Q: The target is the HicA toxin of an Actinomycetes toxin-antitoxin system: MKPQEYRRIAKLLRRLGCTSRAGRGDHEVWTCGCGRQHRAVLTRPGTISPGVMTDVVKKLTCLPEGWWMK

The starting antibody Fv is: VH: QVQLVQSGAEVKKPGSSVKVSCKASGGNFRLGATSWVRQAPGQGLEYLGYILTLIDTTRYNQKFKGRVTITADKSTSTAYMELSSLRSEDTAVYYCARDYYSETDPTPLAYWGQGTMVTVSS VL: DVVMTQSPLSLPVTLGQPASISCRSSQSLVDSIGETFLYWFQQRPGQSPRRLIYKLSNRDSGVPDRFSGSGSGTDFTLKISRVEAEDVGVYYCMQAIQEPDTFGQGTKLEIK

Folding the sequences together gives this model.
Amino acid sequence: MKPQEYRRIAKLLRRLGCTSRAGRGDHEVWTCGCGRQHRAVLTRPGTISPGVMTDVVKKLTCLPEGWWMK
Amino acid sequence: QVQLVQSGAEVKKPGSSVKVSCKASGGNFRLGATSWVRQAPGQGLEYLGYILTLIDTTRYNQKFKGRVTITADKSTSTAYMELSSLRSEDTAVYYCARDYYSETDPTPLAYWGQGTMVTVSS
Amino acid sequence: DVVMTQSPLSLPVTLGQPASISCRSSQSLVDSIGETFLYWFQQRPGQSPRRLIYKLSNRDSGVPDRFSGSGSGTDFTLKISRVEAEDVGVYYCMQAIQEPDTFGQGTKLEIK
């Protein structure tokens, strides 16, 4: 998993129907459009580390395989 | 306001299939999930599954594995649930329900259709 | 599957008196972010279910403030502070922490 830019990933997530709200600090909670526990935390702005990207992909199980490579 | 109107009651023989429609108006049908829930006569609520309209992701209750198919037609704002290999215990009212969709916090099963009675008898 | 257990299953209440419905889950409904995925529905006689409460304690729009939800990770309560005739029906709790969503058995509220 390579590092990713926050703005690119956030745009992809919104195009896929995900939503976001503020968490603690500069954290954001991203949710699948299903309204259930498929949720991941991003920190904005800037670069998303490979470890964080792996966690986002693991948590947002409603999204198509390989969605972040588009 | 989201409104959901379902297709009419059906009487089916064992072994056949039924397809129930759920037409949405108001809100944005492309966003959020449409779920299906059933209720046998005098019984409680049982969840069948959902479809995320935008990306066509489906999730099914494993109890119904292989018998339930949920689809959506974005052009008509209509979701469908098909149940195959019908048995007498599938006799129930079938409801569609839609999420409250918001850009920050979608929540499940906020809006419900009127229900569709499906009776399975020989 | 997460098992949701309601009590009582039948609840006769005098008009104007409080009512309390208990719901227990077989596992915690709290996610890693601290939100509780517990919901309450009302089904009046002959009608579709209607969502009353989402995520433990949030009333949906148009739900009277005499309805309140509370609880912990596995023990939940729906309270009606003063029962009105329109409150007759069956009440269901539901969890959405683990798929598939599961409902309690229902509590039938009646006026005695």
């Amino acid at each position: 998993m390579k590092p990713q830019e926050y703005r690119r990933i956030a745009k992809l997530l919104r195009r896929l129907g995900c939503t976001s709200r503020a968490g603690r600090g500069d954290h954001e909670v991203w949710t699948c459009g299903c309204g259930r526990q498929h949720r991941a935390v991003l920190t904005r702005p800037g670069t998303i580390s490979p470890g964080v990207m792996t966690d986002v992909v693991k948590k947002l199980t409603c999204l198509p395989e390989g969605w972040w490579m588009k | 306001q989201v409104q959901l109107v379902q297709s009419g009651a059906e009487v089916k023989k064992p072994g056949s299939s039924v397809k129930v429609s759920c037409k949405a108006s108001g809100g944005n049908f492309r966003l959020g999930a449409t779920s299906w829930v059933r209720q046998a006569p005098g019984q409680g609520l049982e969840y069948l599954g959902y479809i995320l309209t935008l990306i066509d992701t489906t999730r099914y209750n494993q109890k119904f594995k292989g018998r339930v198919t949920i689809t959506a037609d974005k052009s008509t704002s209509t979701a469908y649930m098909e149940l195959s290999s019908l048995r007498s215990e599938d006799t129930a009212v079938y409801y569609c329900a839609r999420d409250y969709y918001s850009e920050t916090d979608p929540t499940p099963l906020a809006y419900w259709g009127q229900g569709t009675m499906v009776t399975v008898s020989s | 599957d997460v098992v949701m257990t309601q009590s009582p299953l039948s609840l006769p209440v005098t008009l104007g008196q409080p009512a309390s419905i208990s719901c227990r889950s077989s596992q915690s409904l709290v996610d890693s972010i601290g939100e509780t995925f517990l919901y309450w529905f009302q089904q009046r006689p002959g009608q579709s279910p209607r969502r009353l409460i989402y995520k433990l304690s949030n009333r949906d729009s148009g739900v009277p403030d005499r309805f309140s939800g509370s609880g912990s990770g596995t023990d939940f309560t729906l309270k009606i502070s003063r029962v009105e005739a329109e409150d007759v029906g069956v009440y269901y709790c539901m969890q959405a922490i683990q798929e598939p969503d599961t409902f309690g058995q229902g509590t039938k509220l009646e006026i005695k």

A: All structures and outcomes here are predicted rather than measured, and real binding may differ.

Q: Numbering each chain sequentially, what does light-chain Ala96→Gln do?

A: Ala96, in CDR-L3, only grazes target Arg36 and Gln37. The replacement is expected to make little difference. Glutamine reaches far enough to rest against Arg36, apparently to no advantage, so the starting design remains the incumbent.

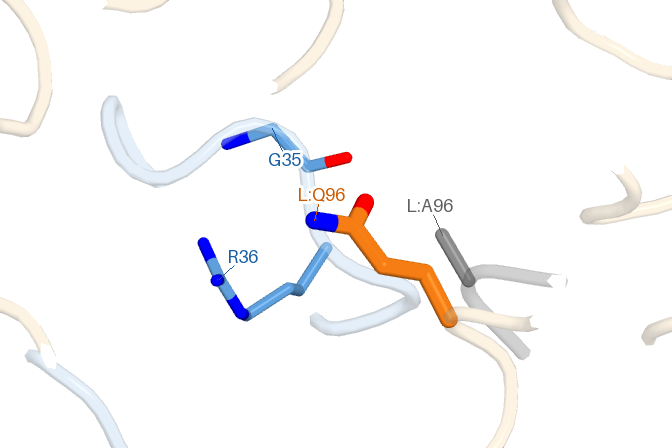
Light-chain Ala96→Gln, with the old side chain gray, the new one orange, and target Gly35 and Arg36 blue. These views use one predicted model apiece and draw its polar contacts as dashes; a bond that most other predictions lack is treated as absent in the text.

Q: What about light-chain Phe37→Trp with light-chain Ala96→Lys?

A: Phe37, in CDR-L1, lies against target Arg36, Gln37 and Arg39, with Ala96 at the edge of that patch. The pair is expected to hurt and is dropped. Tryptophan adds target Gly35, but lysine brings a positive charge near Arg36, and heavy-chain Pro106 loses target Gly33 and Gly35. Repulsion or the larger ring could be responsible.

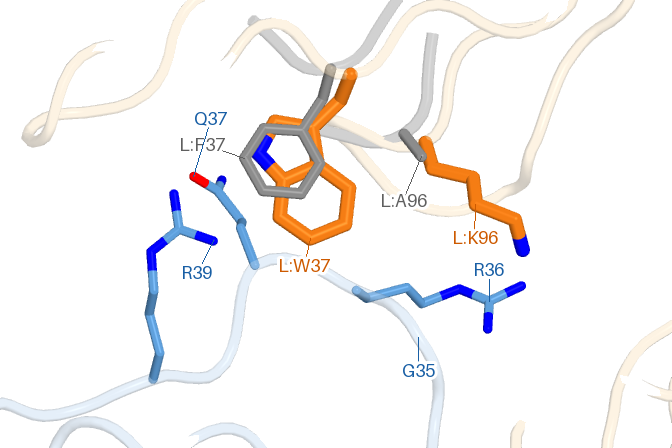
Light-chain Phe37→Trp and Ala96→Lys beside target Gly35, Arg36, Gln37 and Arg39.

Q: And heavy-chain Ile55→Val?

A: Ile55, in CDR-H2, touches target Leu16 and Leu63. Shortening it is expected to help, and this variant becomes the incumbent. Valine keeps Leu16 and meets Pro64 instead of Leu63, suggesting that the smaller side chain sits more comfortably on this nonpolar patch.

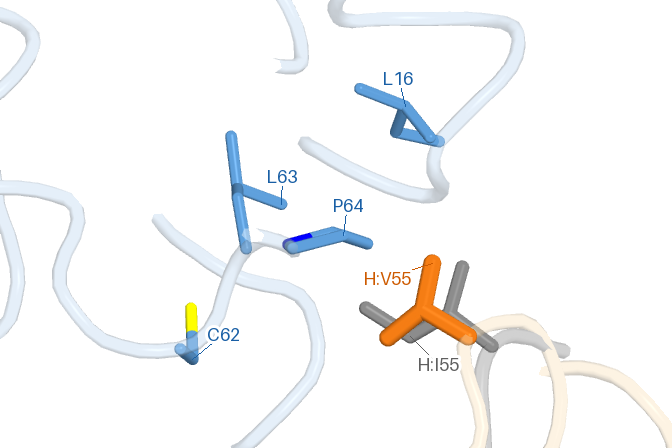
Heavy-chain Ile55→Val with target Leu16, Cys62, Leu63 and Pro64.

Q: How does heavy-chain Ser102→Gln fare?

A: Ser102, in CDR-H3, hardly reaches target Thr19. No real change is expected, and serine stays. Glutamine makes the same marginal contact, so its extra length seems to find no partner.

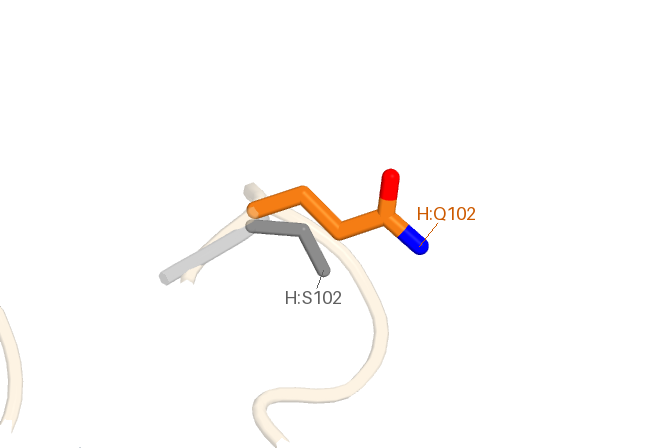
Heavy-chain Ser102→Gln, with no target residue close enough to draw.

Q: What happens with heavy-chain Tyr101→Ser and Leu109→Tyr together?

A: Both are in CDR-H3. Tyr101 hydrogen-bonds to the target's Gly17 backbone and touches Thr19 and Gly33, while Leu109 brushes target Arg36. The variant is expected to match the incumbent and is not kept.

Ser101 has no stable target contact, whereas Tyr109 hydrogen-bonds to Arg36. Heavy-chain Tyr47 and Glu103 lose their hydrogen bonds to target Arg36 and Ser20, respectively, and heavy-chain Pro106 leaves Thr19. The gain may offset the losses.

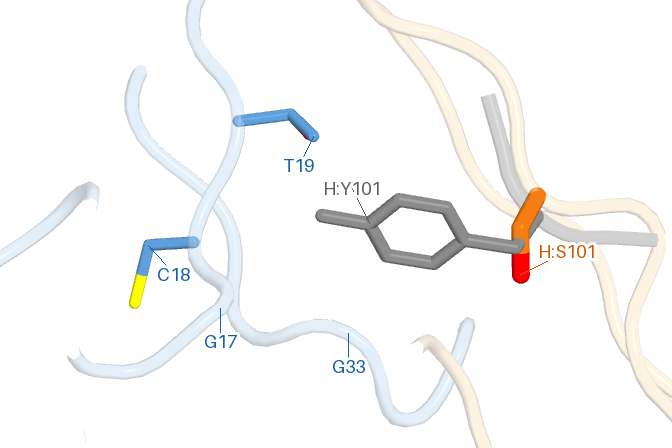
Heavy-chain Tyr101→Ser near target Gly17, Cys18, Thr19 and Gly33.

Q: What of heavy-chain Leu54→Tyr with light-chain Phe37→Leu?

A: Leu54, in CDR-H2, rests on target Leu16, and Phe37 covers target Arg36, Gln37 and Arg39. This combination is expected to hurt badly and is discarded. The antibody cannot be placed reliably on the target, so no contacts explain why. Crowding by tyrosine and loss of the light-chain ring are both possible.

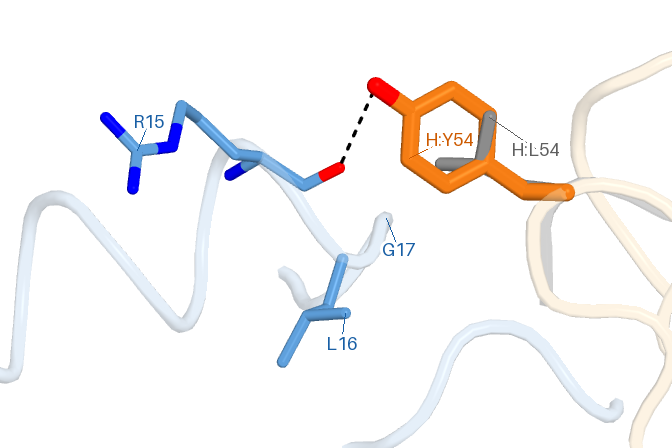
Heavy-chain Leu54→Tyr beside target Arg15, Leu16 and Gly17.

Q: And heavy-chain Leu52→Asn?

A: Leu52, in CDR-H2, sits against target Gly33, Cys34 and Cys62. Asparagine is expected to hurt greatly, so leucine stays. The new side chain retains only a faint contact with Cys62. Heavy-chain Tyr101 loses target Gly17 and Gly33, and heavy-chain Pro106 loses Thr19, although heavy-chain Asp99 and Glu103 gain Cys34 and Thr19, respectively. A polar amide probably cannot supply the hydrophobic packing that seats the neighbouring loop too.

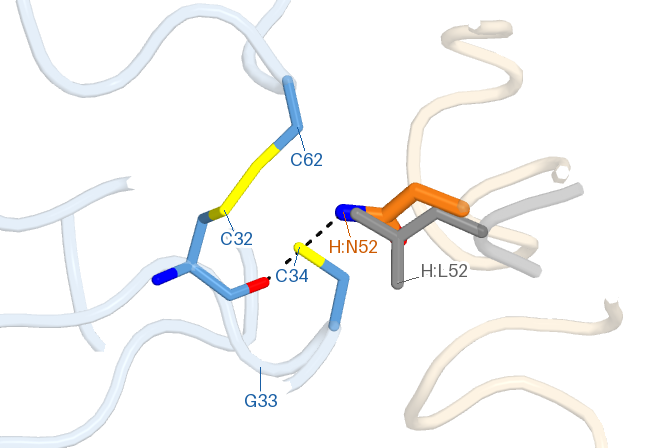
Heavy-chain Leu52→Asn with target Cys32, Gly33, Cys34 and Cys62.

Q: What does heavy-chain Asp105→Tyr do?

A: Asp105, in CDR-H3, only skims target Thr19 and Arg39. The replacement is expected to hurt and is left behind. Tyrosine leans on target Arg21, but heavy-chain Pro108 loses target Gly35. The ring may displace the loop, and removing a negative charge near arginines may also cost something.

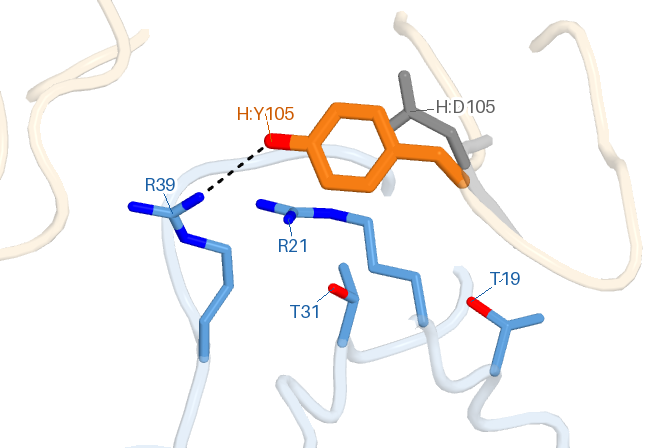
Heavy-chain Asp105→Tyr among target Thr19, Arg21, Thr31 and Arg39.

Q: How about heavy-chain Tyr50→Phe?

A: Tyr50, in CDR-H2, contacts target Cys34 and Arg36. The expected effect is neutral, leaving the incumbent in place. Phenylalanine keeps both contacts and adds Cys62, which suggests that the hydroxyl is dispensable.

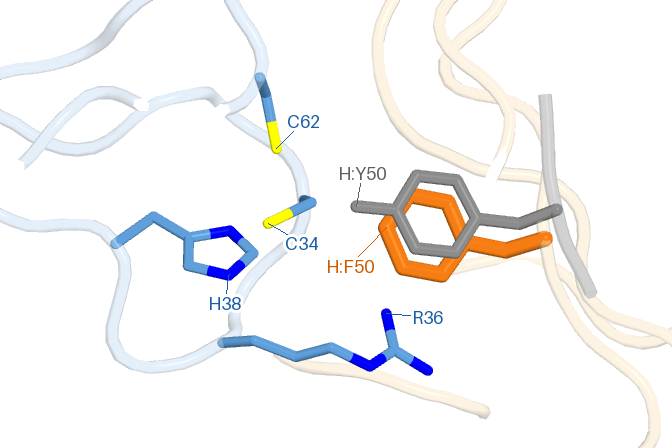
Heavy-chain Tyr50→Phe beside target Cys34, Arg36, His38 and Cys62.

Q: What comes of heavy-chain Pro106→Ala with heavy-chain Leu109→Ile?

A: Pro106, in CDR-H3, lies against target Thr19, Gly33 and Gly35, and Leu109 just reaches target Arg36. Together the replacements are expected to hurt severely, and the variant is dropped. No dependable arrangement of the complex emerges, so contacts cannot explain the result or assign the blame.

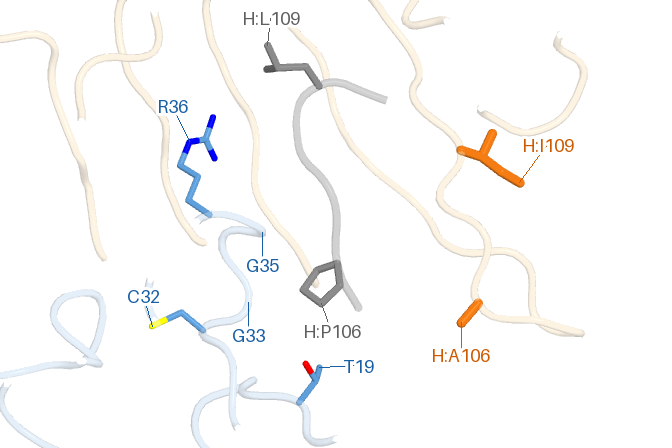
Heavy-chain Pro106→Ala and Leu109→Ile laid onto the incumbent's pose, with target Thr19, Gly33, Gly35 and Arg36.

Q: And heavy-chain Pro106→Ala alone?

A: Proline starts from the same contacts with target Thr19, Gly33 and Gly35. On its own, alanine is expected to help, and it joins Val55 in the heavy chain of the incumbent. It touches only Gly33, but heavy-chain Asp99 gains a salt bridge to target Arg36, perhaps because the loop relaxes without proline's ring. The previous setback therefore points to Ile109, alone or in combination with alanine.

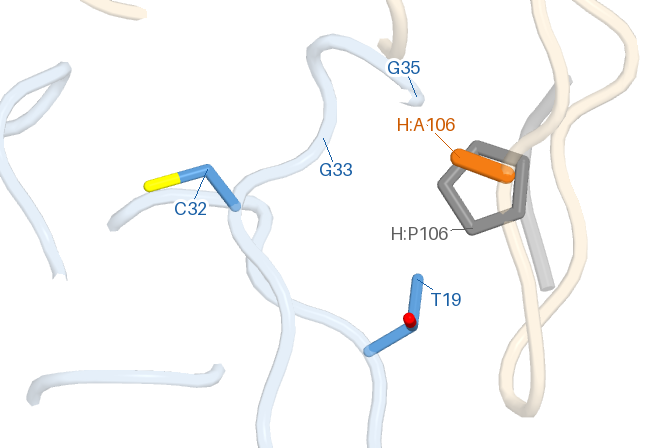
Heavy-chain Pro106→Ala near target Thr19, Cys32, Gly33 and Gly35.

Q: What does heavy-chain Leu54→Ile do?

A: Leu54 contacts target Leu16. Its isomer is expected to do about as well and is not adopted. Isoleucine keeps Leu16 and adds Gly17, so either aliphatic shape seems to fit.

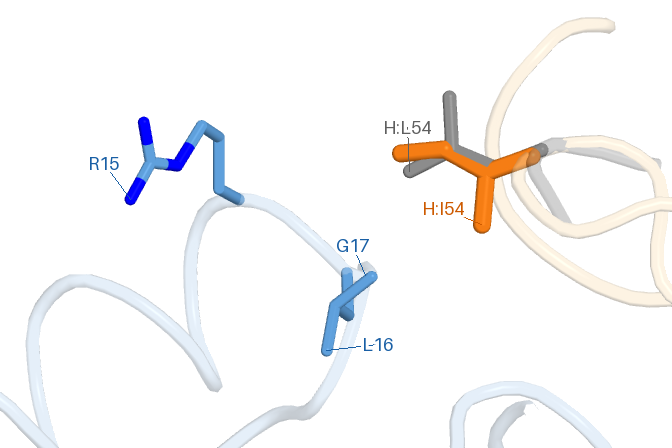
Heavy-chain Leu54→Ile with target Arg15, Leu16 and Gly17.

Q: How about heavy-chain Leu109→Phe with light-chain Glu35→Asp?

A: Leu109 grazes target Arg36, while Glu35, in CDR-L1, forms salt bridges with target Arg21 and Arg39. This pair is expected to help, and both enter the incumbent.

Phe109 still scarcely meets Arg36, while Asp35 keeps the bridges and also presses against Arg39. Heavy-chain Ala33 gains target Cys34, though heavy-chain Tyr47 and Asp99 lose their bonds to Arg36. The shorter acid may fit more snugly, or the ring may reposition nearby loops, but neither replacement is isolated.

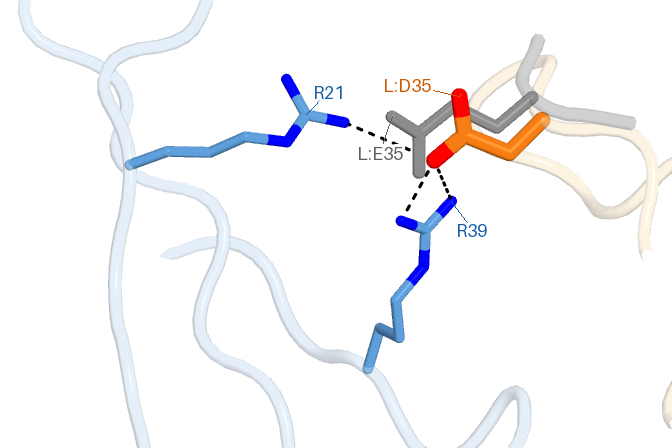
Light-chain Glu35→Asp beside target Arg21 and Arg39.

Q: What about light-chain Asp35→Val?

A: Asp35 pairs its charge with target Arg21 and Arg39. Valine is expected to hurt, so aspartate stays. The salt bridges disappear and only glancing contacts remain, suggesting that negative charge is what this position contributes.

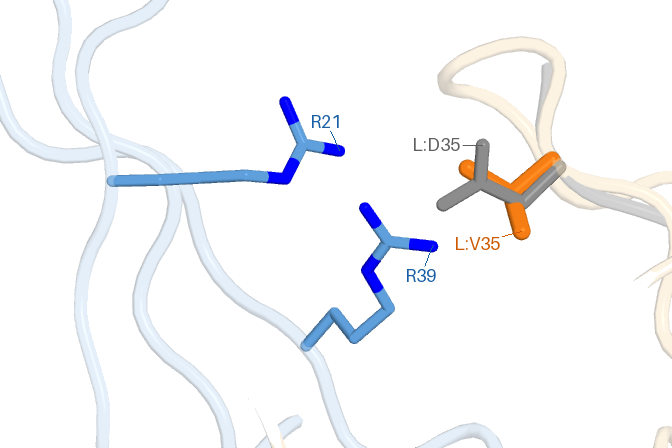
Light-chain Asp35→Val beside target Arg21 and Arg39.

Q: And heavy-chain Ala106→Val with light-chain Asp35→Glu?

A: Ala106 touches target Gly33, and Asp35 bridges target Arg21 and Arg39. Little change is expected, and the incumbent stands. Valine adds target Thr19 and Gly35 while heavy-chain Tyr101 loses Gly33, possibly an even trade. Glutamate preserves aspartate's contacts, so either acid appears acceptable, which cautions against crediting the earlier gain to aspartate alone.

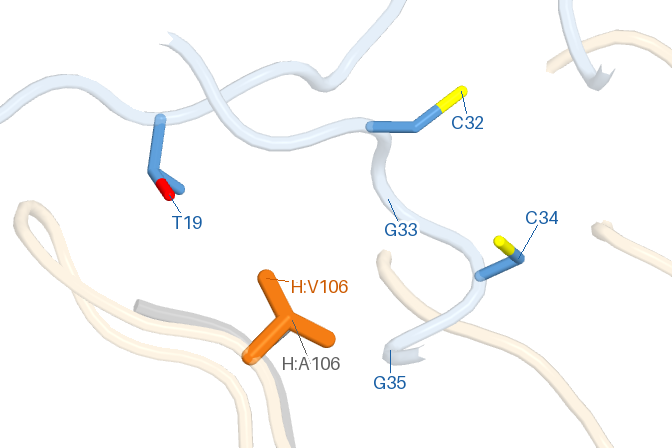
Heavy-chain Ala106→Val with target Thr19, Gly33, Cys34 and Gly35.

Q: How does heavy-chain Glu103→Asp fare?

A: Glu103, in CDR-H3, makes backbone hydrogen bonds with target Arg14 and Ser20. The replacement is expected neither to help nor to hurt, and is not kept. Aspartate retains those bonds, probably because they depend little on side-chain length.

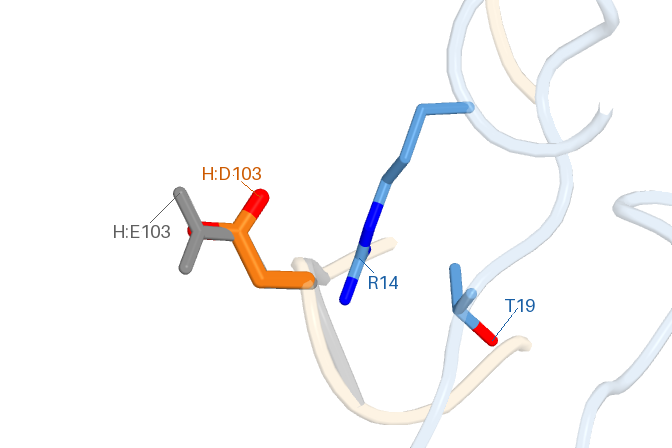
Heavy-chain Glu103→Asp near target Arg14 and Thr19.

Q: What of heavy-chain Ala106→Val with light-chain Ile33→Phe?

A: Ala106 meets target Gly33, and Ile33, in CDR-L1, lies on the target's strand residues Val29, Arg39 and Val41. The variant is expected to be level with the incumbent, which stays. Phenylalanine covers the same residues as isoleucine, and valine again adds target Thr19 and Gly35 as heavy-chain Tyr101 loses Gly33. The extra bulk seems tolerated but unrewarded.

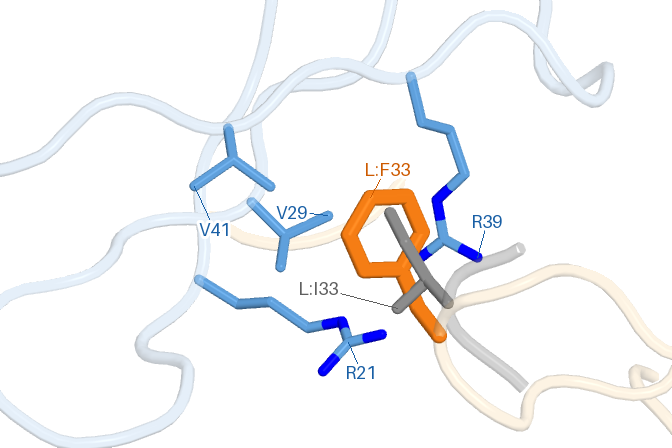
Light-chain Ile33→Phe with target Arg21, Val29, Arg39 and Val41.

Q: What does heavy-chain Tyr101→Thr do?

A: Tyr101 hydrogen-bonds to the target's Gly17 backbone and lies across Gly17, Thr19 and Gly33. Threonine is expected to hurt and is rejected. It makes no lasting target contact, and heavy-chain Glu103 loses its bonds to target Arg14 and Ser20, although heavy-chain Thr104 gains a backbone hydrogen bond to Thr19.

Tyrosine's reach probably steadies this stretch of the loop. Serine also lost contact here without an overall penalty, but it came in an earlier incumbent and alongside heavy-chain Tyr109, which may have compensated.

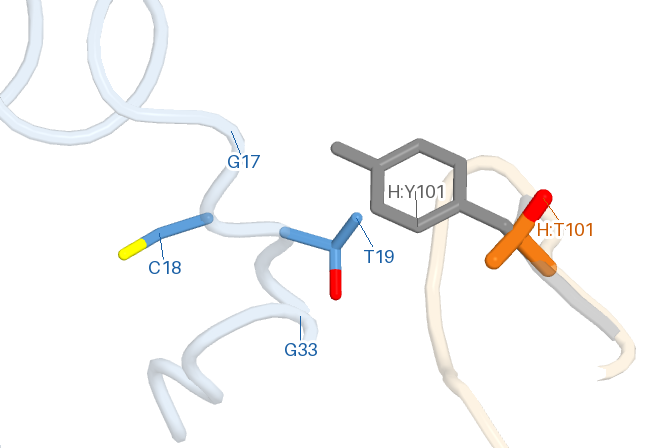
Heavy-chain Tyr101→Thr near target Gly17, Cys18, Thr19 and Gly33.

Q: Which design comes out best overall?

A: It carries heavy-chain Ile55→Val, Pro106→Ala and Leu109→Phe, plus light-chain Glu35→Asp. Together they are expected to help greatly relative to the start, though confidence in the modelled interface is only moderate.

Its sequence is: VH: QVQLVQSGAEVKKPGSSVKVSCKASGGNFRLGATSWVRQAPGQGLEYLGYILTLVDTTRYNQKFKGRVTITADKSTSTAYMELSSLRSEDTAVYYCARDYYSETDATPFAYWGQGTMVTVSS VL: DVVMTQSPLSLPVTLGQPASISCRSSQSLVDSIGDTFLYWFQQRPGQSPRRLIYKLSNRDSGVPDRFSGSGSGTDFTLKISRVEAEDVGVYYCMQAIQEPDTFGQGTKLEIK

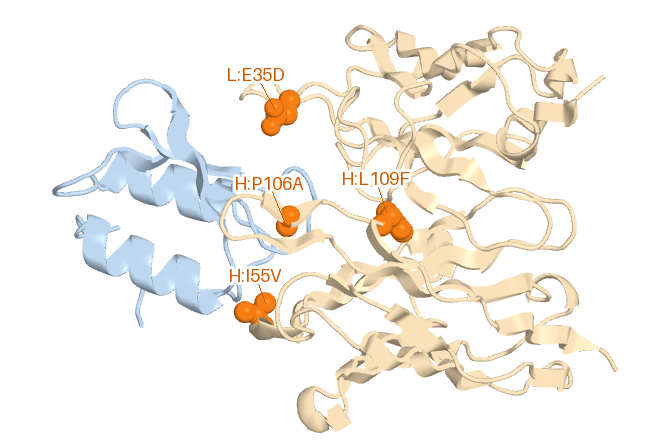
The whole final complex, with the target pale blue, the binder pale orange and the side chains that differ from the start as orange spheres.

Q: What does this target want from a binder?

A: The predictions favor acids facing its arginines: light-chain Asp31 at target Arg39, light-chain Asp101 at target Arg36, and aspartate or glutamate at light-chain 35 for target Arg21 and Arg39. Of these, only position 35 is probed directly. Nearby, light-chain Phe37 and a hydrophobic residue at light-chain 33 supply packing.

On the heavy chain, they favor nonpolar side chains against target Leu16, Cys34, Cys62 and Pro64: an aromatic ring at 50, leucine at 52, leucine or isoleucine at 54, and valine at 55. In CDR-H3, they favor Tyr101 reaching the target's backbone, intact backbone bonds at 103, and alanine or perhaps valine at 106.

They disfavor heavy-chain Asn52, Thr101 and Tyr105, and light-chain Val35. The pairs to avoid are light-chain Trp37 with Lys96, heavy-chain Tyr54 with light-chain Leu37, and heavy-chain Ile109 with Ala106. Added contact alone often brings no predicted gain, so each replacement is best judged along with what its neighbours keep or lose.